# Editing a minibinder against a viral tail protein

The target was a tail protein from a viral metagenome, possibly a single domain of it.

Target sequence: MPYTKTTWVNGVAPPISAANLNKLETQYDEALATVAITRVRKTADETVNNSDVLQNDNHLLFAVAANEVWELTINILALSATATPDLKANITVPAGATGALQWIGSTNYTETYAIGGLNPVFPLVATLGLFQLKAIVVNGANAGNVQFQWAQQTATVQNTTVKANSCIIAHKLA

The starting binder had 80 residues, forming two helices joined by a loop.

Starting sequence: SKIEKEKESLVAQMIQVQKDAEAYAESVRAKFKDIVKNHADDPNALANLEKLMADFKKAALEYQEEYEKLHDRYVEVSHQ

The two are predicted to dock like this:
């Protein structure tokens, strides 16, 4: 059987193989993950003194479109000089959204909180603490922000600080 | 107020960046499937796929950066 051997040279298209396709699938998944996960990092400390009124965190927010469903974790780095003020927290959501919150902590609390309802309370001390607030947000017809809110649980004349590098990691589920 | 209207605009822009990124990702997936299904015998098919993915990676980073710029502007406006 006469045939001419194929000579491969640089600059010609190699054949599509399972290995090449799987590498391309991995590259797609990596690029998709870059846009599919919302990551928000707090870039400066925020401090309150003598206030138990929930305030918006100026950094810890992300935008949601109408009718989306999101899962999020808020990683809260916080402290206060004494154990008296503590930290209470919640989130705001666009009008008509529903969902729930939970404090994921070391004290074995299993309570589920309503968004905008009763606030989980995180015990603070002078050493830096890490606390996790998990939420599911089911948005309604209104686009807007999901935004972290916090305050002292007990208004106390001392600083309570939510530190830079607190963050939100959020995944759109629908 | 002027500040609240700017905040609302920034939220809308952040949402649009996410929608644009999703639409781009969907278009890349469709082109990937088309080349594999209908153009696998093209001697440039693998190179075209590699360029498609490199372009998507670049676009994904640009979408992420644009989202971060809008978010940073929102933070800045919130301190005014």
């Amino acid at each position: 059987m006469p045939y001419t051997k194929t000579t491969w040279v640089n600059g010609v298209a190699p054949p599509i193989s399972a290995a090449n396709l799987n590498k391309l699938e991995t590259q797609y998944d990596e690029a998709l993950a870059t846009v599919a996960i919302t990551r928000v990092r707090k870039t400066a400390d925020e401090t309150v003194n003598n206030s138990d009124v929930l305030q918006n965190d100026n950094h810890l927010l992300f935008a949601v479109a109408a009718n989306e469903v999101w899962e999020l974790t808020i990683n809260i780095l916080a402290l206060s000089a004494t154990a008296t003020p503590d930290l209470k927290a919640n989130i705001t959501v666009p009008a008509g959204a529903t969902g729930a919150l939970q404090w994921i902590g070391s004290t074995n609390y299993t309570e589920t909180y309503a968004i905008g309802g009763l606030n989980p309370v995180f015990p603070l001390v002078a050493t830096l603490g890490l606390f996790q607030l998990k939420a599911i947000v089911v948005n309604g017809a209104n686009a807007g922000n999901v935004q972290f809110q916090w305050a002292q649980q007990t208004a106390t004349v001392q600083n309570t600080t939510v530190k830079a590098n607190s963050c939100i990691i959020a995944h759109k589920l629908a | 107020s002027k500040i609240e209207k700017e905040k609302e605009s920034l939220v809308a822009q952040m949402i649009q960046v996410q929608k644009d990124a999703e639409a781009y990702a969907e278009s890349v997936r469709a082109k990937f499937k088309d080349i594999v299904k209908n153009h696998a015998d093209d001697p440039n098919a693998l190179a075209n796929l590699e360029k498609l993915m490199a372009d998507f990676k670049k676009a994904a980073l640009e979408y992420q950066e644009e989202y971060e710029k809008l978010h940073d502007r929102y933070v800045e406006v919130s301190h005014q």

The site began along a helical stretch of the target, from Asn20 to Val35, and continued onto strands bearing Thr38, Val40, Leu61 and Ala63. All structures and binding effects described here were predicted by computation, and none was measured. Each mutant was made from, and compared with, the best design up to that point, called the working design.

## A60W and H71I

The A60W/H71I variant was predicted to bind the target far worse, and could not be placed on it reliably. In the binder's second helix, Ala60 had rested against target Ala31 and Thr34, while His71 had touched target Val40 and Leu61 and hydrogen-bonded to the backbone of His59 and Leu61. Tryptophan may have been too bulky, and isoleucine's side chain cannot form hydrogen bonds. Either edit could have been responsible.

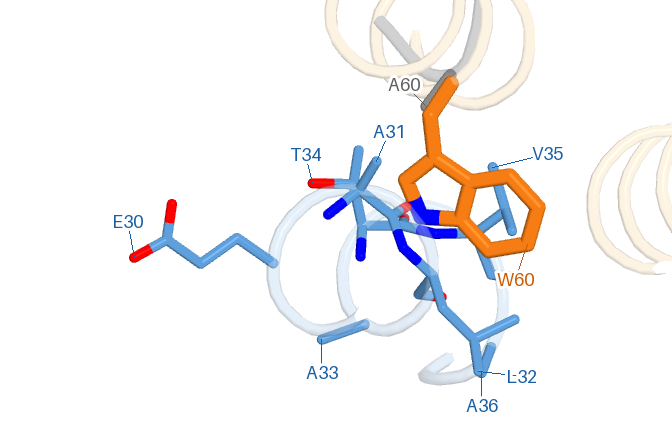
A60W laid onto the earlier design's pose near target Ala31 and Thr34, with the old side chain gray, the new one orange and target residues blue. The close-ups each come from a single predicted structure, whose polar contacts are dashed; some don't hold up in repeat predictions, and the text doesn't count them.

## K57Q

The binder with K57Q was expected to bind less avidly than the working design. Lys57, in the second helix, had only grazed target Ala31, and glutamine brushed Gln27, Glu30 and Ala31. Losing a positive charge near target Glu30 might have mattered, but such faint contacts offered no firm explanation.

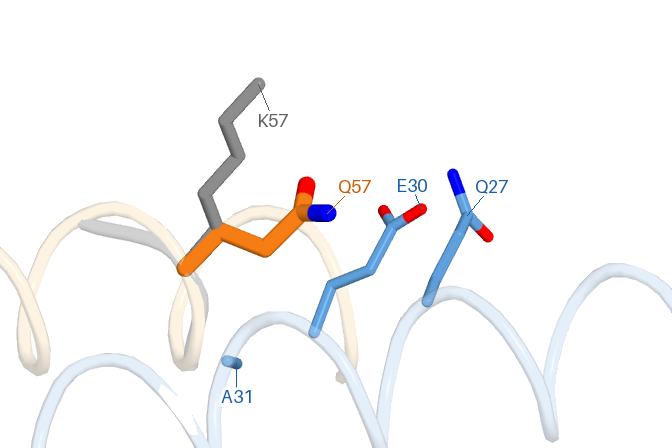
K57Q beside target Gln27, Glu30 and Ala31.

## Q18K and R29K

With Q18K and R29K, predicted binding improved, and this mutant became the working design. Both positions lay in the binder's first helix. Gln18 had hydrogen-bonded to target Thr38, whereas lysine bonded to the backbone of Val35, where a carbonyl oxygen would suit its amino group. Lys29 kept the arginine's contact with target Tyr28 but lost the salt bridge to Glu25. That bridge was apparently dispensable, although the mutant did not separate the two edits.

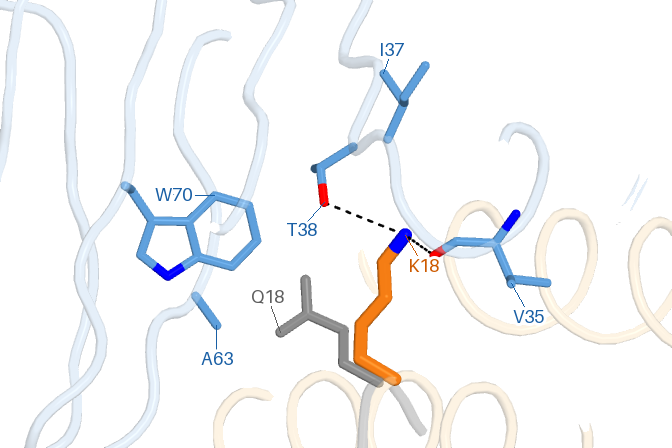
Q18K among target Val35, Thr38 and Trp70.

## A25K

The short version for A25K was that binding looked likely to be far worse. Binder Ala25, in the first helix, had sat close enough to target Tyr28 for a hydrogen bond through its backbone. With lysine, no dependable complex emerged. A long, charged side chain probably did not fit where the helices approached so closely.

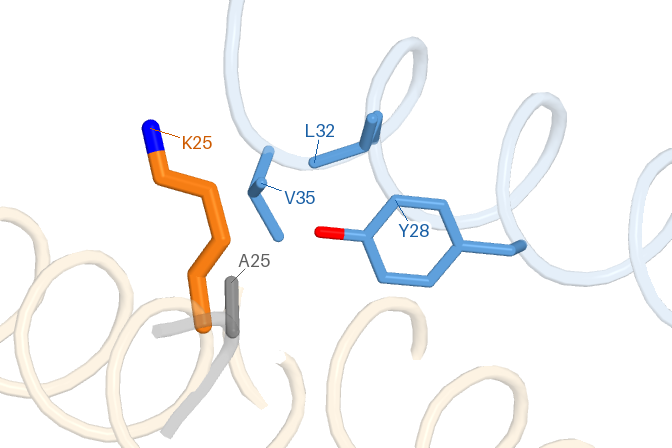
A25K near target Tyr28, Leu32 and Val35.

## V36P

The V36P variant was predicted to bind worse. Binder Val36 lay against target Leu21 late in the first helix, and proline kept that contact. The cost may instead have come from the binder's own structure, since proline lacks the backbone amide hydrogen that a helix normally uses.

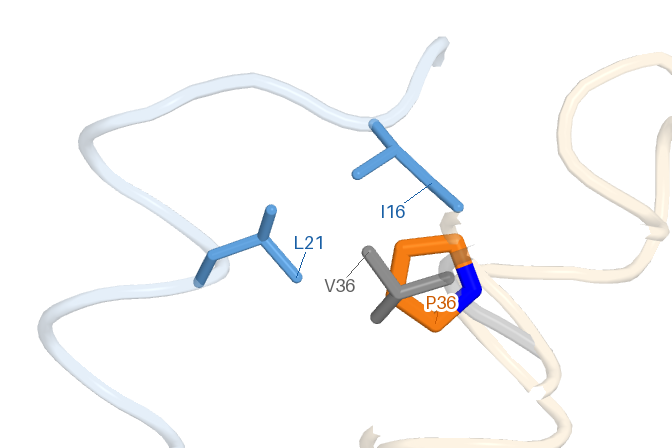
V36P beside target Ile16 and Leu21.

## P43K and F56M

The binder with P43K and F56M was expected to bind far less avidly, and its position on the target was uncertain. Pro43, in the binder's loop, had just reached target Val12 and Ala13. Phe56, in the second helix, had nestled against target Tyr28, Ala31 and Leu32. Flexible methionine may have filled that hydrophobic patch poorly, but removing the proline could also have loosened the loop.

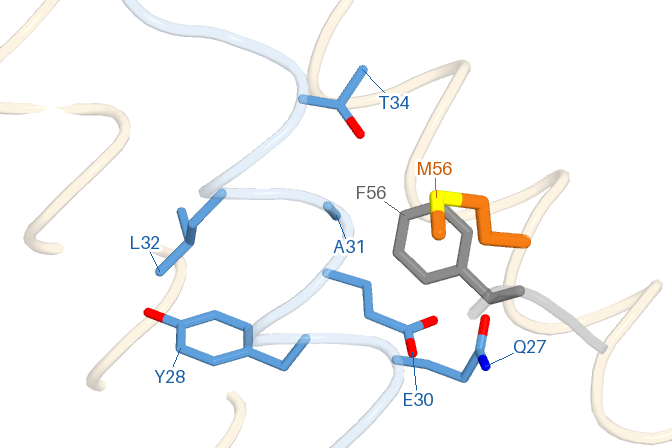
F56M facing target Tyr28, Ala31 and Leu32.

## L52E

With L52E, predicted binding deteriorated sharply. Leu52, in the binder's second helix, had made only glancing contact with target Thr6. Glutamate found no lasting partner, and the binder shifted on the target. So faint a contact hardly explained the loss; the charge may have disturbed hydrophobic packing that held the binder in shape.

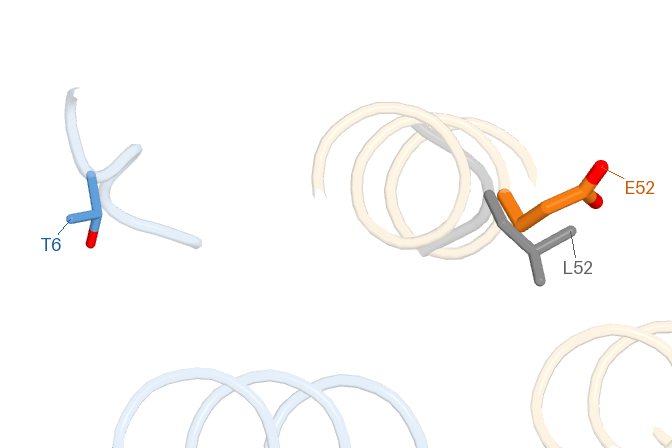
L52E near target Thr6.

## I15M and A21L

In short, I15M with A21L meant likely far worse binding, with no trustworthy placement. Both edits were in the binder's first helix, where Ile15 had covered target Ala63, Val64 and Ala65, and Ala21 had met target Val35. The replacements were still hydrophobic, so shape was the likelier problem: methionine lacks isoleucine's branch, and leucine needs more room than alanine. Neither edit was tried alone.

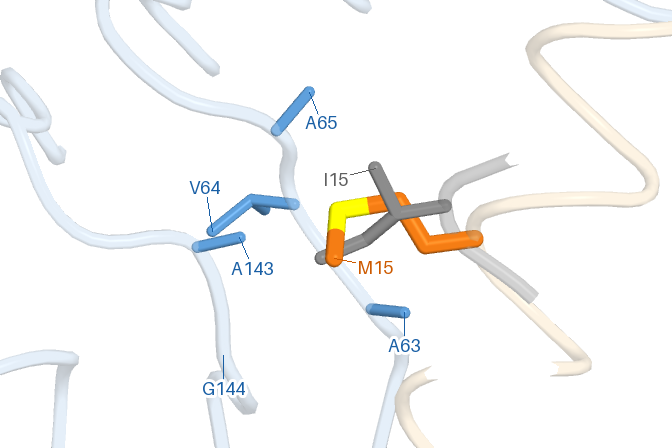
I15M against target Ala63, Val64 and Ala65.

## N48D and K57Q

The N48D/K57Q variant was predicted to bind better, and both second-helix edits were carried forward. Binder Asn48 had touched target Trp8, but aspartate kept no regular contact. Gln57 now settled against target Gln27, as did binder Met53, while binder Ala45 left target Ile16.

K57Q alone had lowered predicted binding in the starting design. Its better showing here could have reflected N48D, the lysines already installed at 18 and 29, or both, so neither new edit could take sole credit.

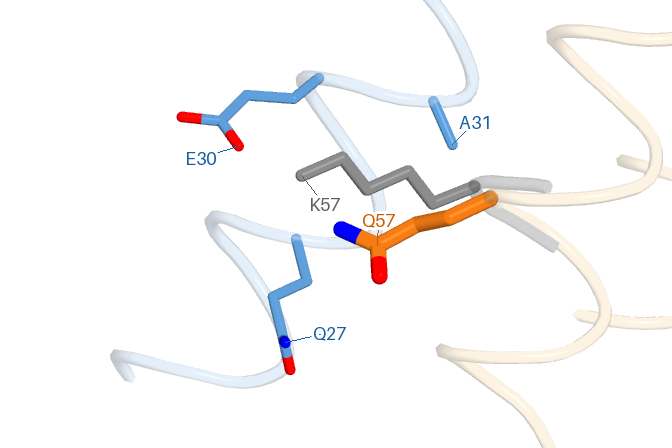
K57Q, in the mutant that also carried N48D, beside target Gln27, Glu30 and Ala31.

## Y67R

The binder with Y67R was expected to bind more avidly, and it became the working design. Tyr67, in the second helix, had leaned on target Thr38. Arginine kept that contact and added a hydrogen bond to the backbone of target Arg39, plausibly because its long side chain could deliver a donor to the strand.

Binder Lys18 also gained contacts with target Trp70 and Lys172. The predicted gain came even though binder Gln64 stopped packing against target Thr34 and binder Glu22 moved near the similarly charged target Glu68.

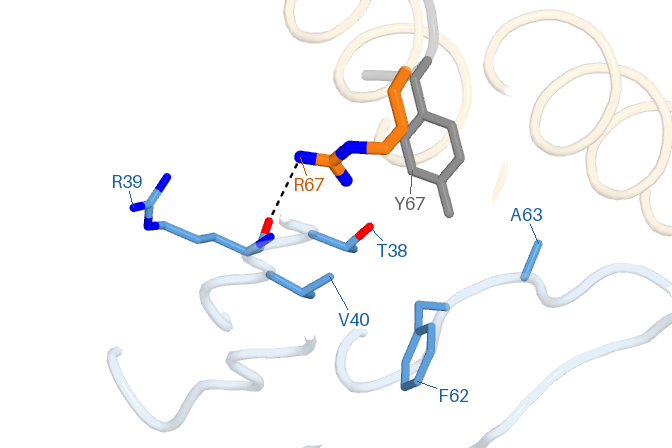
Y67R along target Thr38, Arg39 and Val40.

## R67Q and S78A

With R67Q and S78A, predicted binding declined. The shorter Gln67 had no persistent contact with the target, giving up both Thr38 and the Arg39 backbone. Binder Gln64 also lost its hydrogen bonds to the backbone of target Thr34 and Ile37, though it packed against Thr34 again. Near the binder's C-terminus, Ala78 touched target Asn58 just as serine had. This pointed to R67Q as the likelier cause, without isolating it.

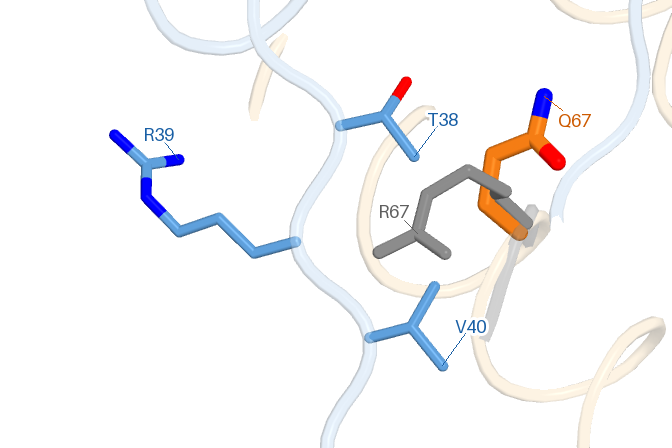
R67Q near target Thr38, Arg39 and Val40.

## A40V and P43R

For A40V with P43R, the forecast was far worse binding, and no reliable arrangement was found. These binder loop positions had only skimmed the target, Ala40 at Ile16 and Pro43 at Ala13, so lost contacts explained little. Both mutants that replaced Pro43 fared badly, suggesting a role in shaping the turn, but each carried a second edit.

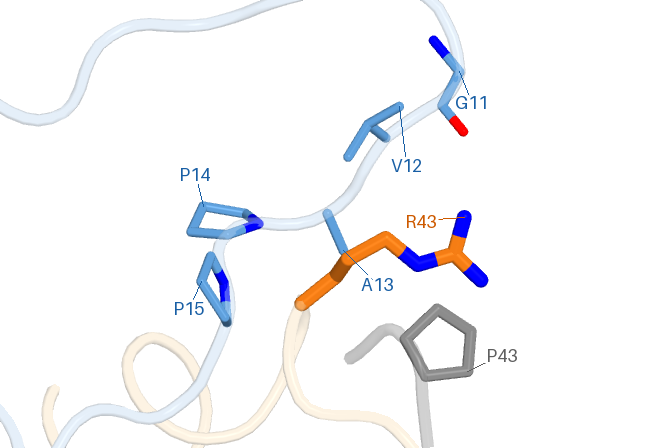
P43R laid onto the earlier design's pose near target Val12, Ala13 and Pro14.

## L61F

The L61F variant was predicted to bind about as well as the working design, and was not kept. In the binder's second helix, leucine and phenylalanine alike only grazed target Thr34. The position apparently had room for a ring but offered it little to touch.

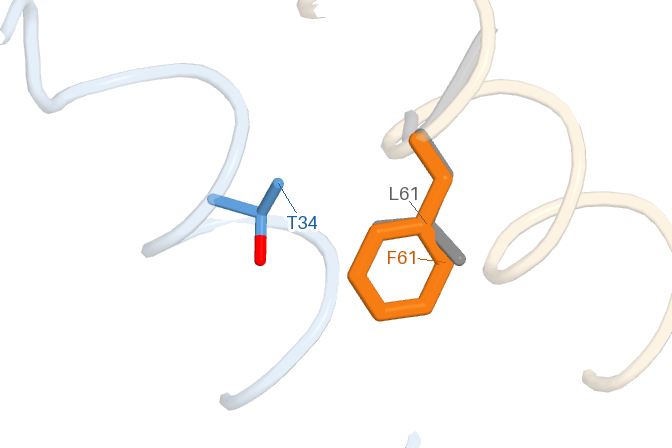
L61F near target Thr34.

## K18F and L46I

The binder with K18F and L46I was expected to bind far less avidly, and its placement was unresolved. Binder Lys18 had hydrogen-bonded to the target's Val35 backbone and lain along Trp70 and Lys172; phenylalanine could not supply that bond. Leu46, early in the second helix, had contacted target Pro14 and Asn20, where isoleucine's different branching may have fitted poorly. The two effects could not be separated.

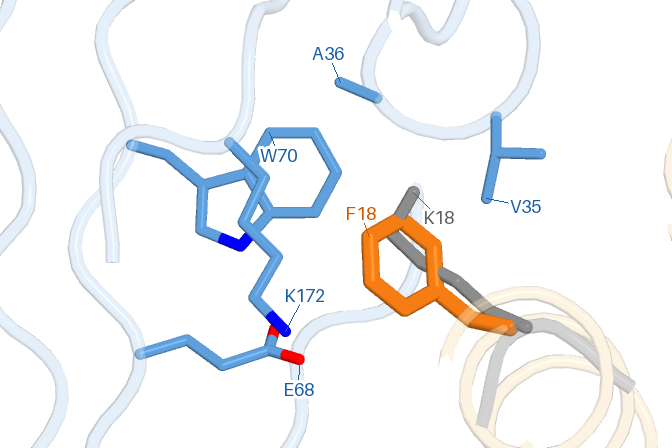
K18F laid onto the earlier design's pose among target Val35, Trp70 and Lys172.

## A25K and L46F

With A25K and L46F, predicted binding fell steeply. Binder Lys25 touched target Leu32, but the backbone hydrogen bond to Tyr28 was gone. Phe46 traded target Pro14 for Trp8 and Leu24 while keeping Asn20. Elsewhere, binder Lys18 lost target Lys172, and binder Ser78 lost target Asn58. A25K had already fared very badly alone, so it was the likelier cause; whatever Phe46 contributed did not make up for it.

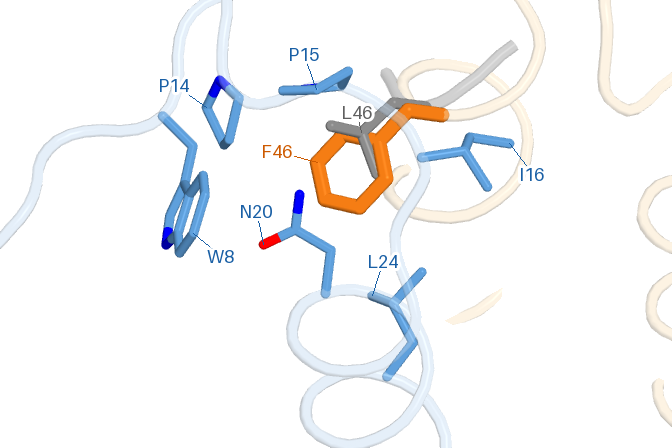
L46F among target Trp8, Pro14, Asn20 and Leu24.

## A40G

The short version for A40G was likely no change in binding, and the working design kept alanine. Either residue in the binder's loop made only marginal contact with target Ile16, so the methyl group seemed to add little.

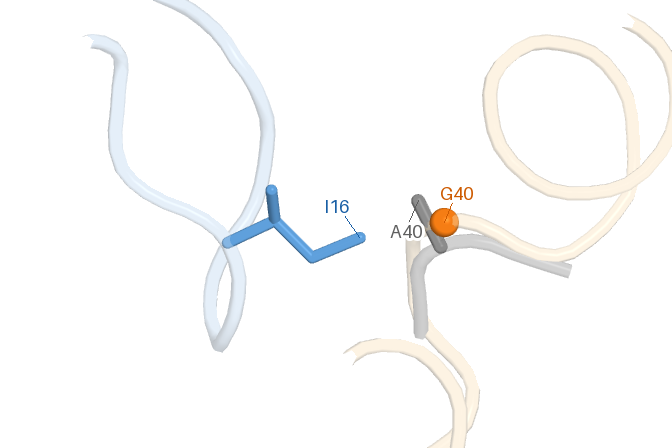
A40G near target Ile16.

## K18Q

The K18Q variant, which restored the starting residue, was predicted to bind worse and was set aside. Glutamine kept the hydrogen bond to the target's Val35 backbone but lost Trp70 and Lys172. Binder Tyr63 left target Val35, and binder Gln64 lost its bonds to the target's Thr34 and Ile37 backbone, though it now packed against Thr34. New bonds from binder Arg67 to the target's Thr34 and Val35 backbone evidently did not compensate. This single edit showed that lysine was favored at 18 in this design, probably for its reach as well as its hydrogen bond.

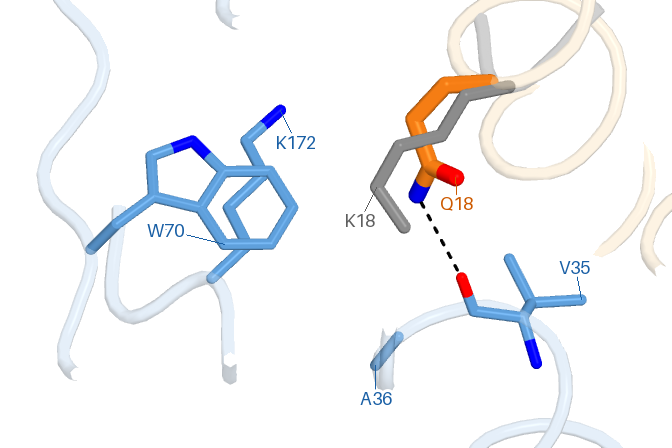
K18Q among target Val35, Trp70 and Lys172.

## The final design

The best design overall carried Q18K, R29K, N48D, K57Q and Y67R. It was predicted to bind far better than the starting design, with a confidently modelled interface.

Final sequence: SKIEKEKESLVAQMIQVKKDAEAYAESVKAKFKDIVKNHADDPNALADLEKLMADFQKAALEYQEEREKLHDRYVEVSHQ

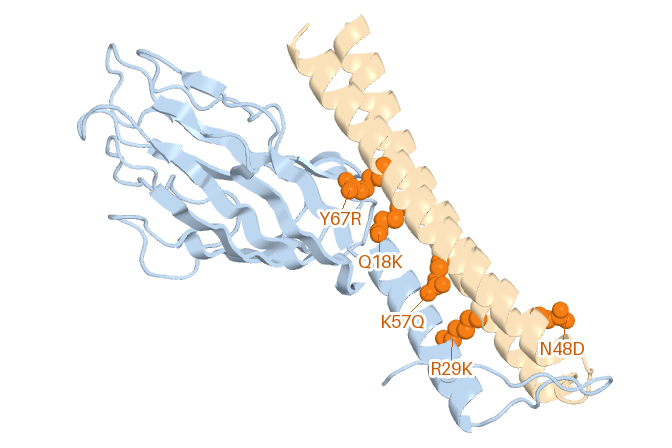
The whole final complex, with the target pale blue, the binder pale orange and the side chains that differ from the start as orange spheres.

## What this target wants from a binder

Along the target's helical stretch from Leu21 to Val35, the predictions favored a close, mostly hydrophobic fit. Binder Phe32, Leu49, Met53 and Phe56 supplied the larger side chains, and Ala21, Ala25 and Ala60 sat at the tight spots. The evidence for staying small was strongest at 25; positions 21, 56 and 60 were changed only in paired edits.

Where that stretch gave way to strands, the predictions favored long hydrogen-bond donors that could reach the target's backbone: binder Lys18 to Val35 and Arg67 to Arg39, each supported by a single-edit comparison. Binder Gln64 added bonds to target Thr34 and Ile37. Farther along, the modelled interface used binder Ile15 as a branched hydrophobic cover for target Ala63 to Ala65, and binder His71 to bond with the backbone of target His59 and Leu61.

The predictions argued against lysine at binder position 25, proline at 36, glutamate at 52 and, less certainly, replacing Pro43. Glycine at 40 and phenylalanine at 61 were tolerated without gain. Faint contact with the target did not make a position safe to edit, and the same edit could fare differently depending on what accompanied it.